# Reading a minibinder interface on an ArsR-type helix-turn-helix protein

A proline sits at the start of a helix on the target, a bacterial HTH arsR-type domain-containing protein. Serines precede it, a histidine and arginines follow, and a neighbouring hairpin of strands offers charged and nonpolar side chains. What should a binder set against this surface?

Target sequence: MKYPSLPHAHDVQADLESIESGLCQAERFETVAELFKQLSDTTRLRIFWLLCHTEQCVINISALMEMSSPAVSHHLRVLRSCGLIVSRREGKEVYYRAADNPQAQLLHKTTEQVMAIACPE

Starting minibinder, 93 residues: PRPEEIAPEAYRFVKSRWPGVTERQAGVFVGAAVVAAETDDIEDGLEALAFFADQLNAEAGDDNAEDRLDEAQFYRLYSIFFDFWDEVYEPLR

In silico complex, binder last:
């Protein structure tokens, strides 16, 4: 690693080798950025949050969100494709809930913590 | 079964279960059935049903207002899709 020639020499005590090594893992940043991008939609974030607290079928989600079922299904597809929710069929219903994985659990906690910090009472 | 073989079956099935379905509404159902057959996955079919229904509604204007799928009609197709899968697709797999 060569960092003796940064354009500005005001940060010479940082662990530049570790930083550069981290920056070279561009694919990891792309994966994380895609997850954040998928939750940057207010409606989709509300649906994800709902499914972190309950398991519901499309028609119930549609009623709770005051949205059409096709519009809800679109958001469910996006959330499922990025691994944040799972589905199961039971009879003539498909039920959705937040995935039980560290990624979904972290994003749920982050959502609630940011709400607590950023939203005035 | 091949998607080409599924399309005629899906068309006949939806017409039998909803005789008042318009041709464009039936096309939404048939398109979803083809997707489900291509992936061998009912949930992919249900997602395609929602996607195609949304496109149909976005394209419907005053000239073809009868083609619109309101919430009840969409859910009617959704329910029929489970029946098609169980009664027609599964036996042919």
């Amino acid at each position: 690693m060569k960092y003796p020639s940064l354009p500005h020499a005001h940060d010479v005590q940082a662990d530049l080798e570790s930083i550069e090594s981290g920056l070279c893992q561009a694919e990891r940043f792309e994966t994380v950025a895609e997850l954040f991008k998928q939750l940057s939609d207010t409606t989709r974030l509300r649906i994800f949050w709902l499914l972190c607290h309950t398991e519901q079928c499309v028609i119930n989600i549609s009623a709770l969100m005051e949205m059409s079922s096709p519009a809800v299904s679109h958001h469910l597809r996006v959330l499922r494709s990025c691994g944040l929710i799972v589905s199961r069929r039971e009879g003539k219903e498909v039920y959705y809930r937040a995935a039980d994985n560290p990624q979904a659990q972290l994003l749920h906690k982050t959502t609630e913590q940011v709400m607590a910090i950023a939203c005035p009472e | 079964p091949r998607p080409e073989e599924i399309a005629p079956e899906a068309y006949r099935f939806v017409k039998s279960r909803w005789p008042g379905v318009t041709e464009r509404q039936a096309g939404v159902f048939v398109g979803a059935a083809v997707v489900a057959a291509e992936t061998d996955d009912i949930e992919d079919g249900l997602e395609a049903l929602a996607f195609f229904a949304d496109q149909l509604n976005a394209e419907a204007g005053d000239d073809n207002a009868e083609d619109r799928l309101d919430e009840a009609q969409f859910y009617r197709l959704y329910s029929i899709f489970f029946d098609f899968w169980d009664e027609v697709y599964e036996p042919l797999r």

All structures and effects on binding described here are computed, not measured. Each variant is compared with its parent, the best design up to that point.

## The arginines and the proline

Problem: What happens with D86A, in the binder's helix 4?

Solution: The replacement is predicted to be harmful. D86 forms a salt bridge with target R89, and with alanine the model cannot place the binder reliably. The charge pair probably helps hold this end of the helix. The parent stays.

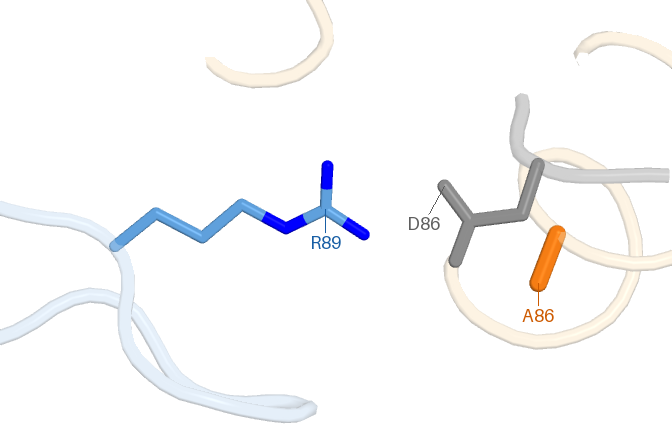
D86A beside target R89, with the old side chain gray, the new one orange and the target blue. Each close-up shows one of several predicted models, with close polar atoms joined by dashes; the text follows the consensus of the predictions, so the two can differ.

Problem: How does D54W, in helix 3, fare?

Solution: It is predicted to be harmless but brings no gain, so it is dropped. Tryptophan, for all its size, only grazes target P70, as aspartate does. Elsewhere, binder Y75 loses its hydrogen bond to target E93.

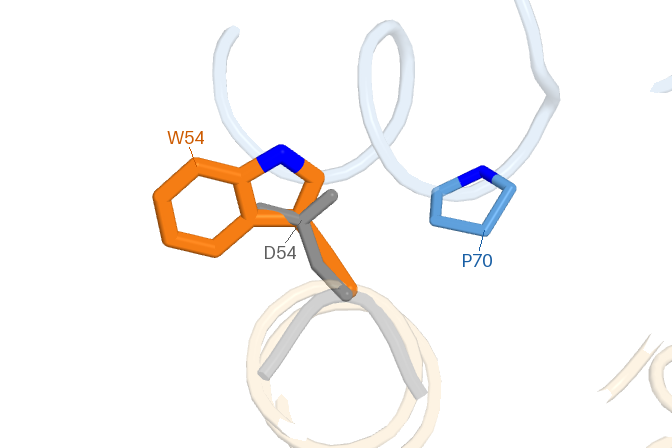
D54W near target P70.

Problem: What about D44G, earlier in that helix?

Solution: By the model, this variant is about as likely to bind as the parent. Glycine gives up the salt bridge to target R80 and makes no lasting contact. Binder E43 and E47 also pair with R80, which may cover the loss. The parent keeps D44.

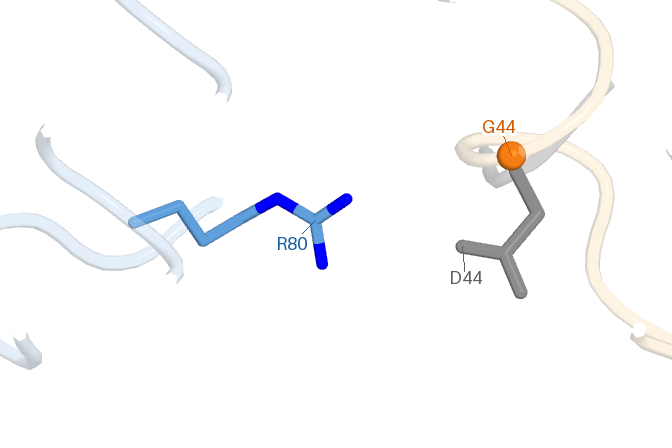
D44G with target R80.

Problem: What does D54L do?

Solution: This replacement is predicted to be helpful, and the variant becomes the parent. Leucine rests against target P70, which aspartate hardly reaches. A proline ring offers a nonpolar surface, but since tryptophan gains nothing here, shape seems to matter along with hydrophobicity.

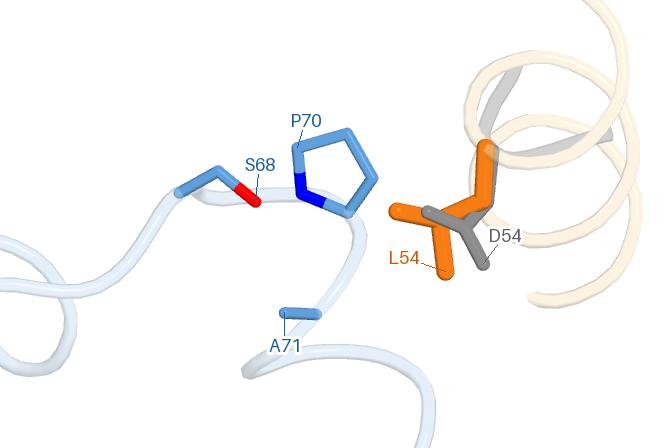
D54L among target S68, P70 and A71.

Problem: With L54 in place, what follows from A50L, one turn away?

Solution: Binding becomes less likely, by the model, so A50 stays. Alanine lies against target P70, whereas leucine meets target S69 instead. Binder E47 loses its salt bridge to target R80, and binder E71 loses its packing against target S68 and its hydrogen bond to the S69 backbone. The added bulk appears to disturb the surrounding fit.

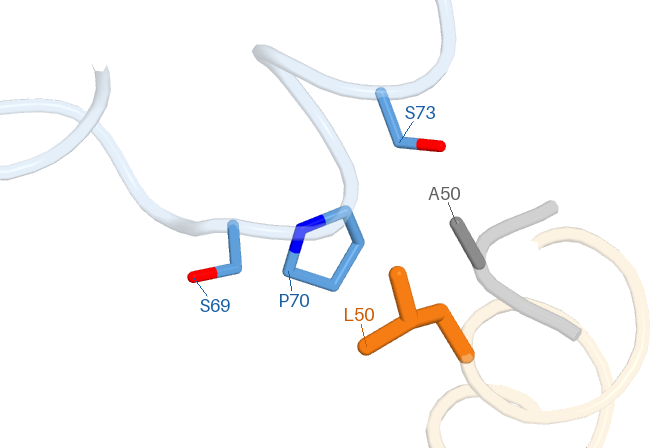
A50L with target S69, P70 and S73.

## The hairpin and the helix beside it

Problem: How does F82W, in helix 4, compare with the parent?

Solution: It is predicted to be harmful and is set aside. Both rings lie against target R89, K92, E93 and V94. Tryptophan even adds a hydrogen bond to the K92 backbone, and binder Y78 gains one to target E93. These contacts do not explain the result.

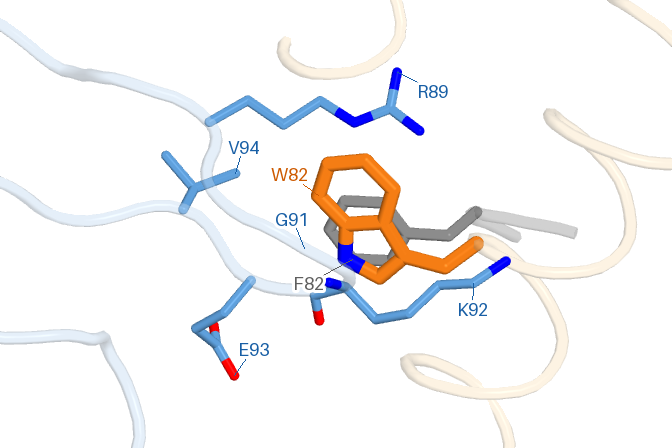
F82W against target R89, G91, K92, E93 and V94.

Problem: And F82M?

Solution: This variant is also less likely to bind, by the model, and no dependable arrangement of the complex emerges. Methionine is nonpolar but flexible. Taken with the tryptophan result, this suggests that the hairpin suits a ring of phenylalanine's size and shape. F82 remains.

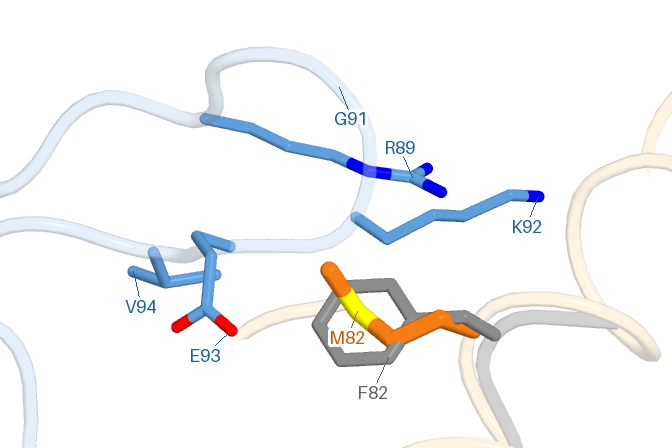
F82M beside target R89 and G91 through V94.

Problem: What comes of combining E47K in helix 3 with S79Y in helix 4?

Solution: The pair is predicted to be very harmful and is discarded. In the parent, E47 forms salt bridges with target R77 and R80, and S79 hydrogen-bonds to target K92. The variant's position on the target is uncertain. Lysine facing arginines would plausibly be repelled, but the bulky tyrosine could also contribute.

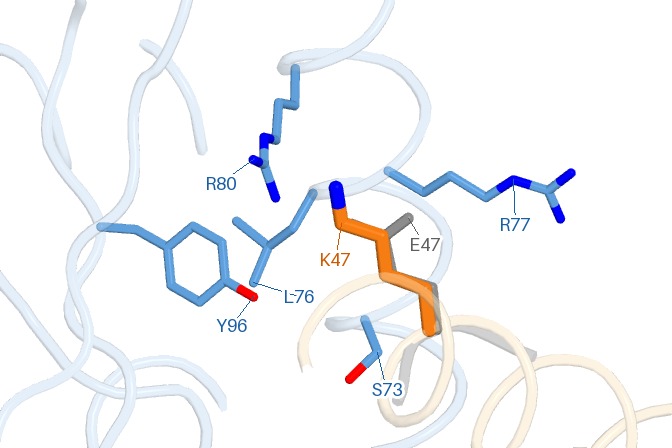
E47K with target S73, L76, R77, R80 and Y96.

Problem: How do F74L and F82N, both in helix 4, fare together?

Solution: By the model, binding is far less likely, and the parent stands. Binder F74 normally covers target S69 and P70 while F82 covers the hairpin. Without these rings, the model finds no convincing fit. Lost aromatic packing is a likely cause, though the cost cannot be divided between the replacements.

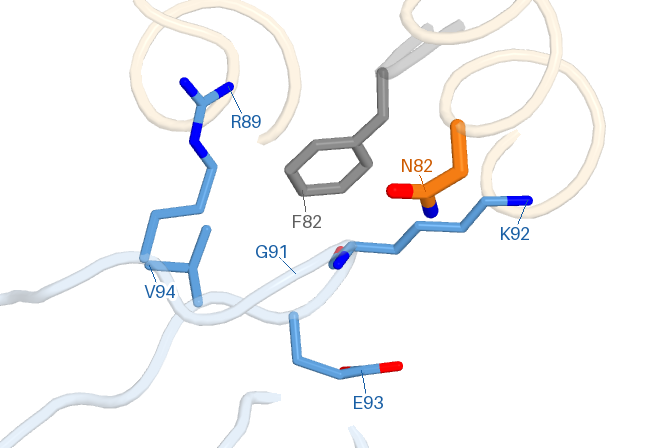
F82N near target R89, K92, E93 and V94.

## The serines and the surrounding contacts

Problem: What is the effect of E71T, early in helix 4?

Solution: It is predicted to be harmful and is not kept. Binder E71 lies along target S68 and S69, hydrogen-bonding to the side chain and backbone of S69. With threonine, the modelled complex becomes doubtful. Exposed backbone amides near the start of a helix welcome a carboxylate, which threonine lacks.

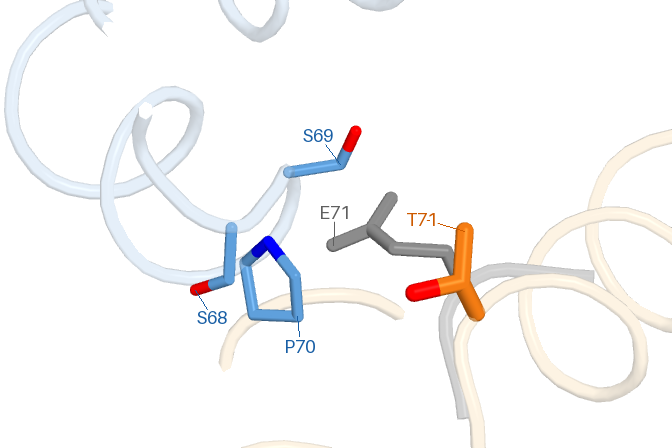
E71T with target S68, S69 and P70.

Problem: What if the replacement is E71S?

Solution: The variant is much less likely to bind, by the model, and again has no trustworthy placement. Serine can form hydrogen bonds but, like threonine, is short and neutral. Engaging target S69 probably takes glutamate's reach, its charge or both. E71 stays.

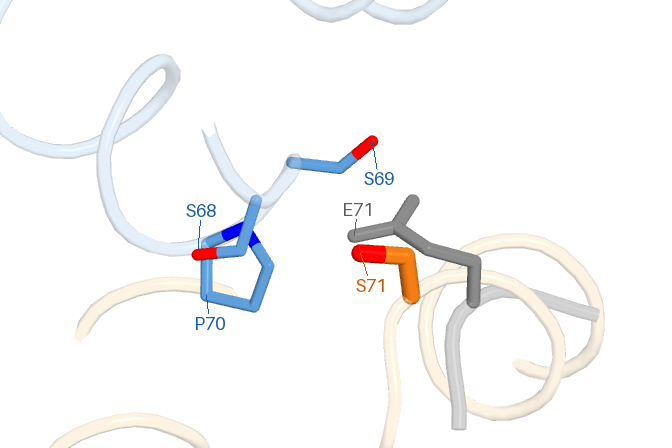
E71S beside target S68, S69 and P70.

Problem: What do A50V in helix 3 and Y78R in helix 4 do together?

Solution: The combination is predicted to be harmful, and neither is carried forward. Valine keeps alanine's contact with target P70. Y78 only brushes target V58 and V94, whereas arginine forms a salt bridge with target E93 and a hydrogen bond to the K92 backbone. However, binder E71 loses its packing against target S68 and S69 and its bond to the S69 backbone. The resemblance to A50L suggests crowding at position 50, although neither replacement is tested alone.

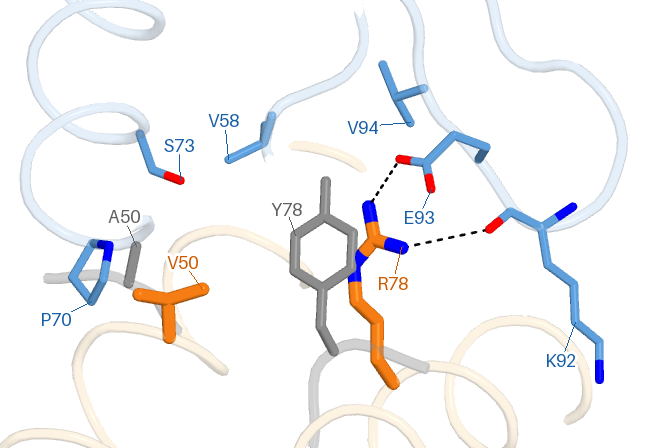
A50V and Y78R with target V58, P70, S73, K92, E93 and V94.

Problem: Where does D86E leave the design?

Solution: It is less likely to bind, by the model, so D86 is retained. The charge is unchanged, yet the parent's salt bridge to target R89 gives way to an uncertain complex. Since alanine also fares worse, this position in helix 4 seems to need both an acid and aspartate's shorter length.

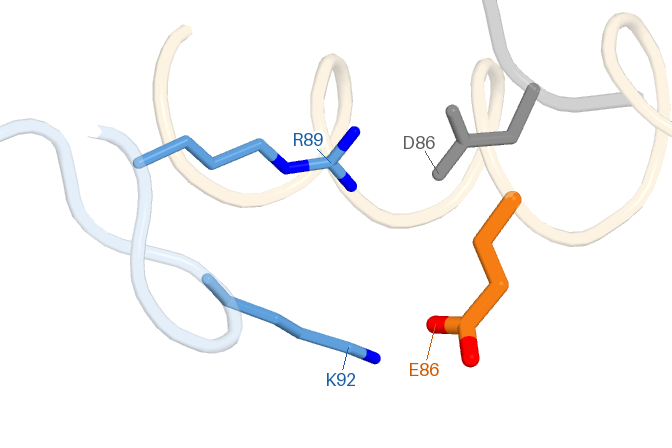
D86E near target R89 and K92.

Problem: What happens when helix 4 takes both F74H and Y75F?

Solution: Together they are predicted to be very harmful, and the parent is unchanged. Histidine is a smaller, more polar ring than the one meeting target S69 and P70, and phenylalanine lacks the hydroxyl through which Y75 bonds to target E93. The model cannot settle how this variant sits, and either change could be responsible.

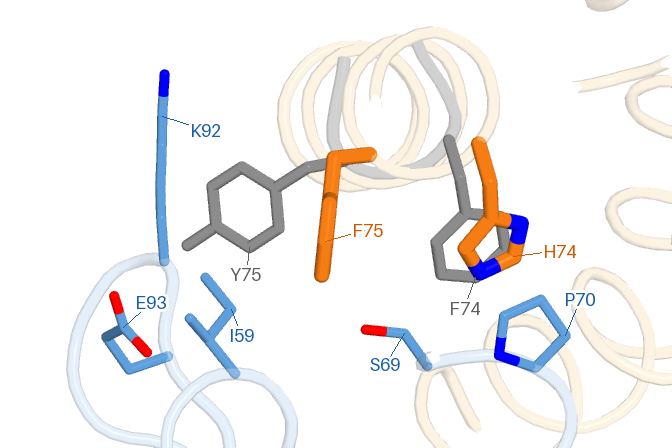
F74H and Y75F with target I59, S69, P70, K92 and E93.

## Along the target helix, from P70 to R80

Problem: How does E47A in helix 3 fare alongside E71H in helix 4?

Solution: By the model, this variant is less likely to bind, and it is left behind. It removes the acid that pairs with target R77 and R80 and the acid that bonds to target S69. No reliable placement remains. Both losses are plausible causes, and this variant cannot separate them.

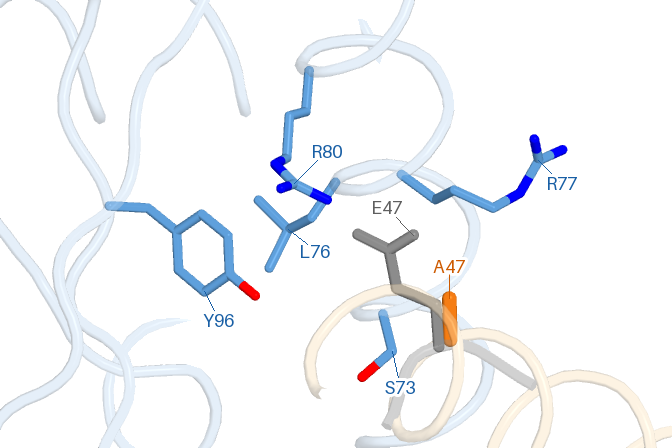
E47A among target S73, L76, R77, R80 and Y96.

Problem: What results from F51E in helix 3 with F74Y in helix 4?

Solution: The pair is predicted to be very helpful and joins L54 in the new parent. F51 has no consistent target contact, but glutamate lies against target H74 and hydrogen-bonds to it. Binder Y74 preserves the ring's packing against target S69 and P70, and binder Y78 gains a hydrogen bond to target E93. A polar partner for the histidine is an attractive explanation, but the credit belongs to the pair.

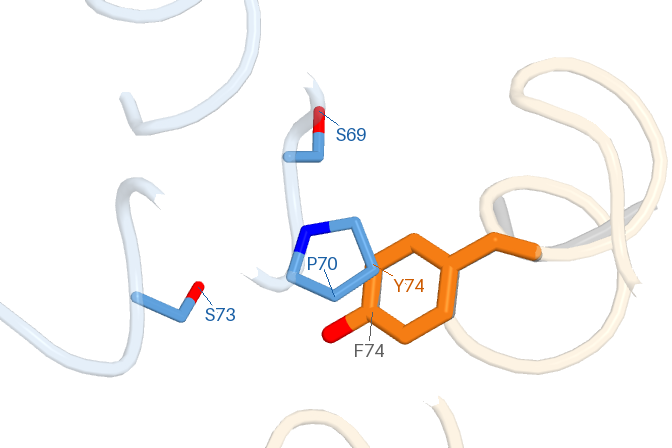
F74Y with target S69, P70 and S73.

Problem: What does E43V, near the start of helix 3, do to this parent?

Solution: The variant is far more likely to bind, by the model, and is kept. E43 forms a salt bridge with target R80, hydrogen-bonds to target S87 and touches target V94. Valine gives up the polar bonds and nestles against R80 and V94. Around it, binder D41 now pairs with target R80, binder I42 meets target R89, and binder E47 hydrogen-bonds to target Y96. A compact nonpolar side chain may seat this end of the helix better while nearby acids satisfy the arginine.

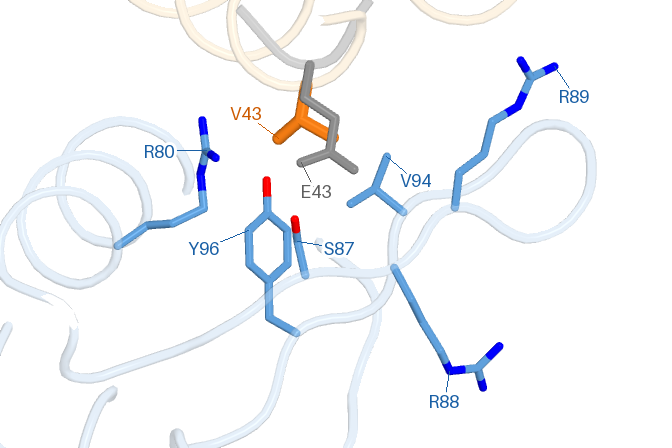
E43V with target R80, S87, R88, R89, V94 and Y96.

## The whole interface

The best design overall carries E43V, F51E, D54L and F74Y. By the model, it is far more likely to bind than the start, and its interface is predicted with confidence.

Final sequence: PRPEEIAPEAYRFVKSRWPGVTERQAGVFVGAAVVAAETDDIVDGLEALAEFALQLNAEAGDDNAEDRLDEAQYYRLYSIFFDFWDEVYEPLR

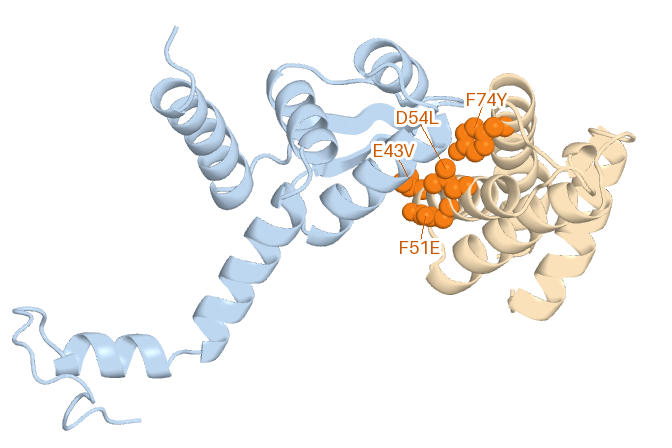
The final complex, with the target pale blue, the binder pale orange and side chains that differ from the start as orange spheres.

What, then, does this target want? On binder helix 3, the predictions favor nonpolar side chains of well-matched size: valine at 43 against target R80 and V94, alanine at 50 against target P70, and leucine at 54 against target P70 and A71. Acids lie between them, with E47 facing the target's arginines and E51 reaching target H74 and, in the final complex, R77.

On binder helix 4, they favor glutamate at 71 for target S69, phenylalanine at 82 for the hairpin, and aspartate at 86 for target R89. Tyrosines at 74 and 75 complete the surface around target S69, although the evidence for them, as for E47 and E51, comes only from paired replacements.

The predictions argue against adding bulk at binder position 50, shortening E71, exchanging F82 for other large nonpolar residues, removing or lengthening the acid at 86, and probably placing a positive charge at 47. Across these variants, a side chain's fit appears to count for more than an extra hydrogen bond or salt bridge.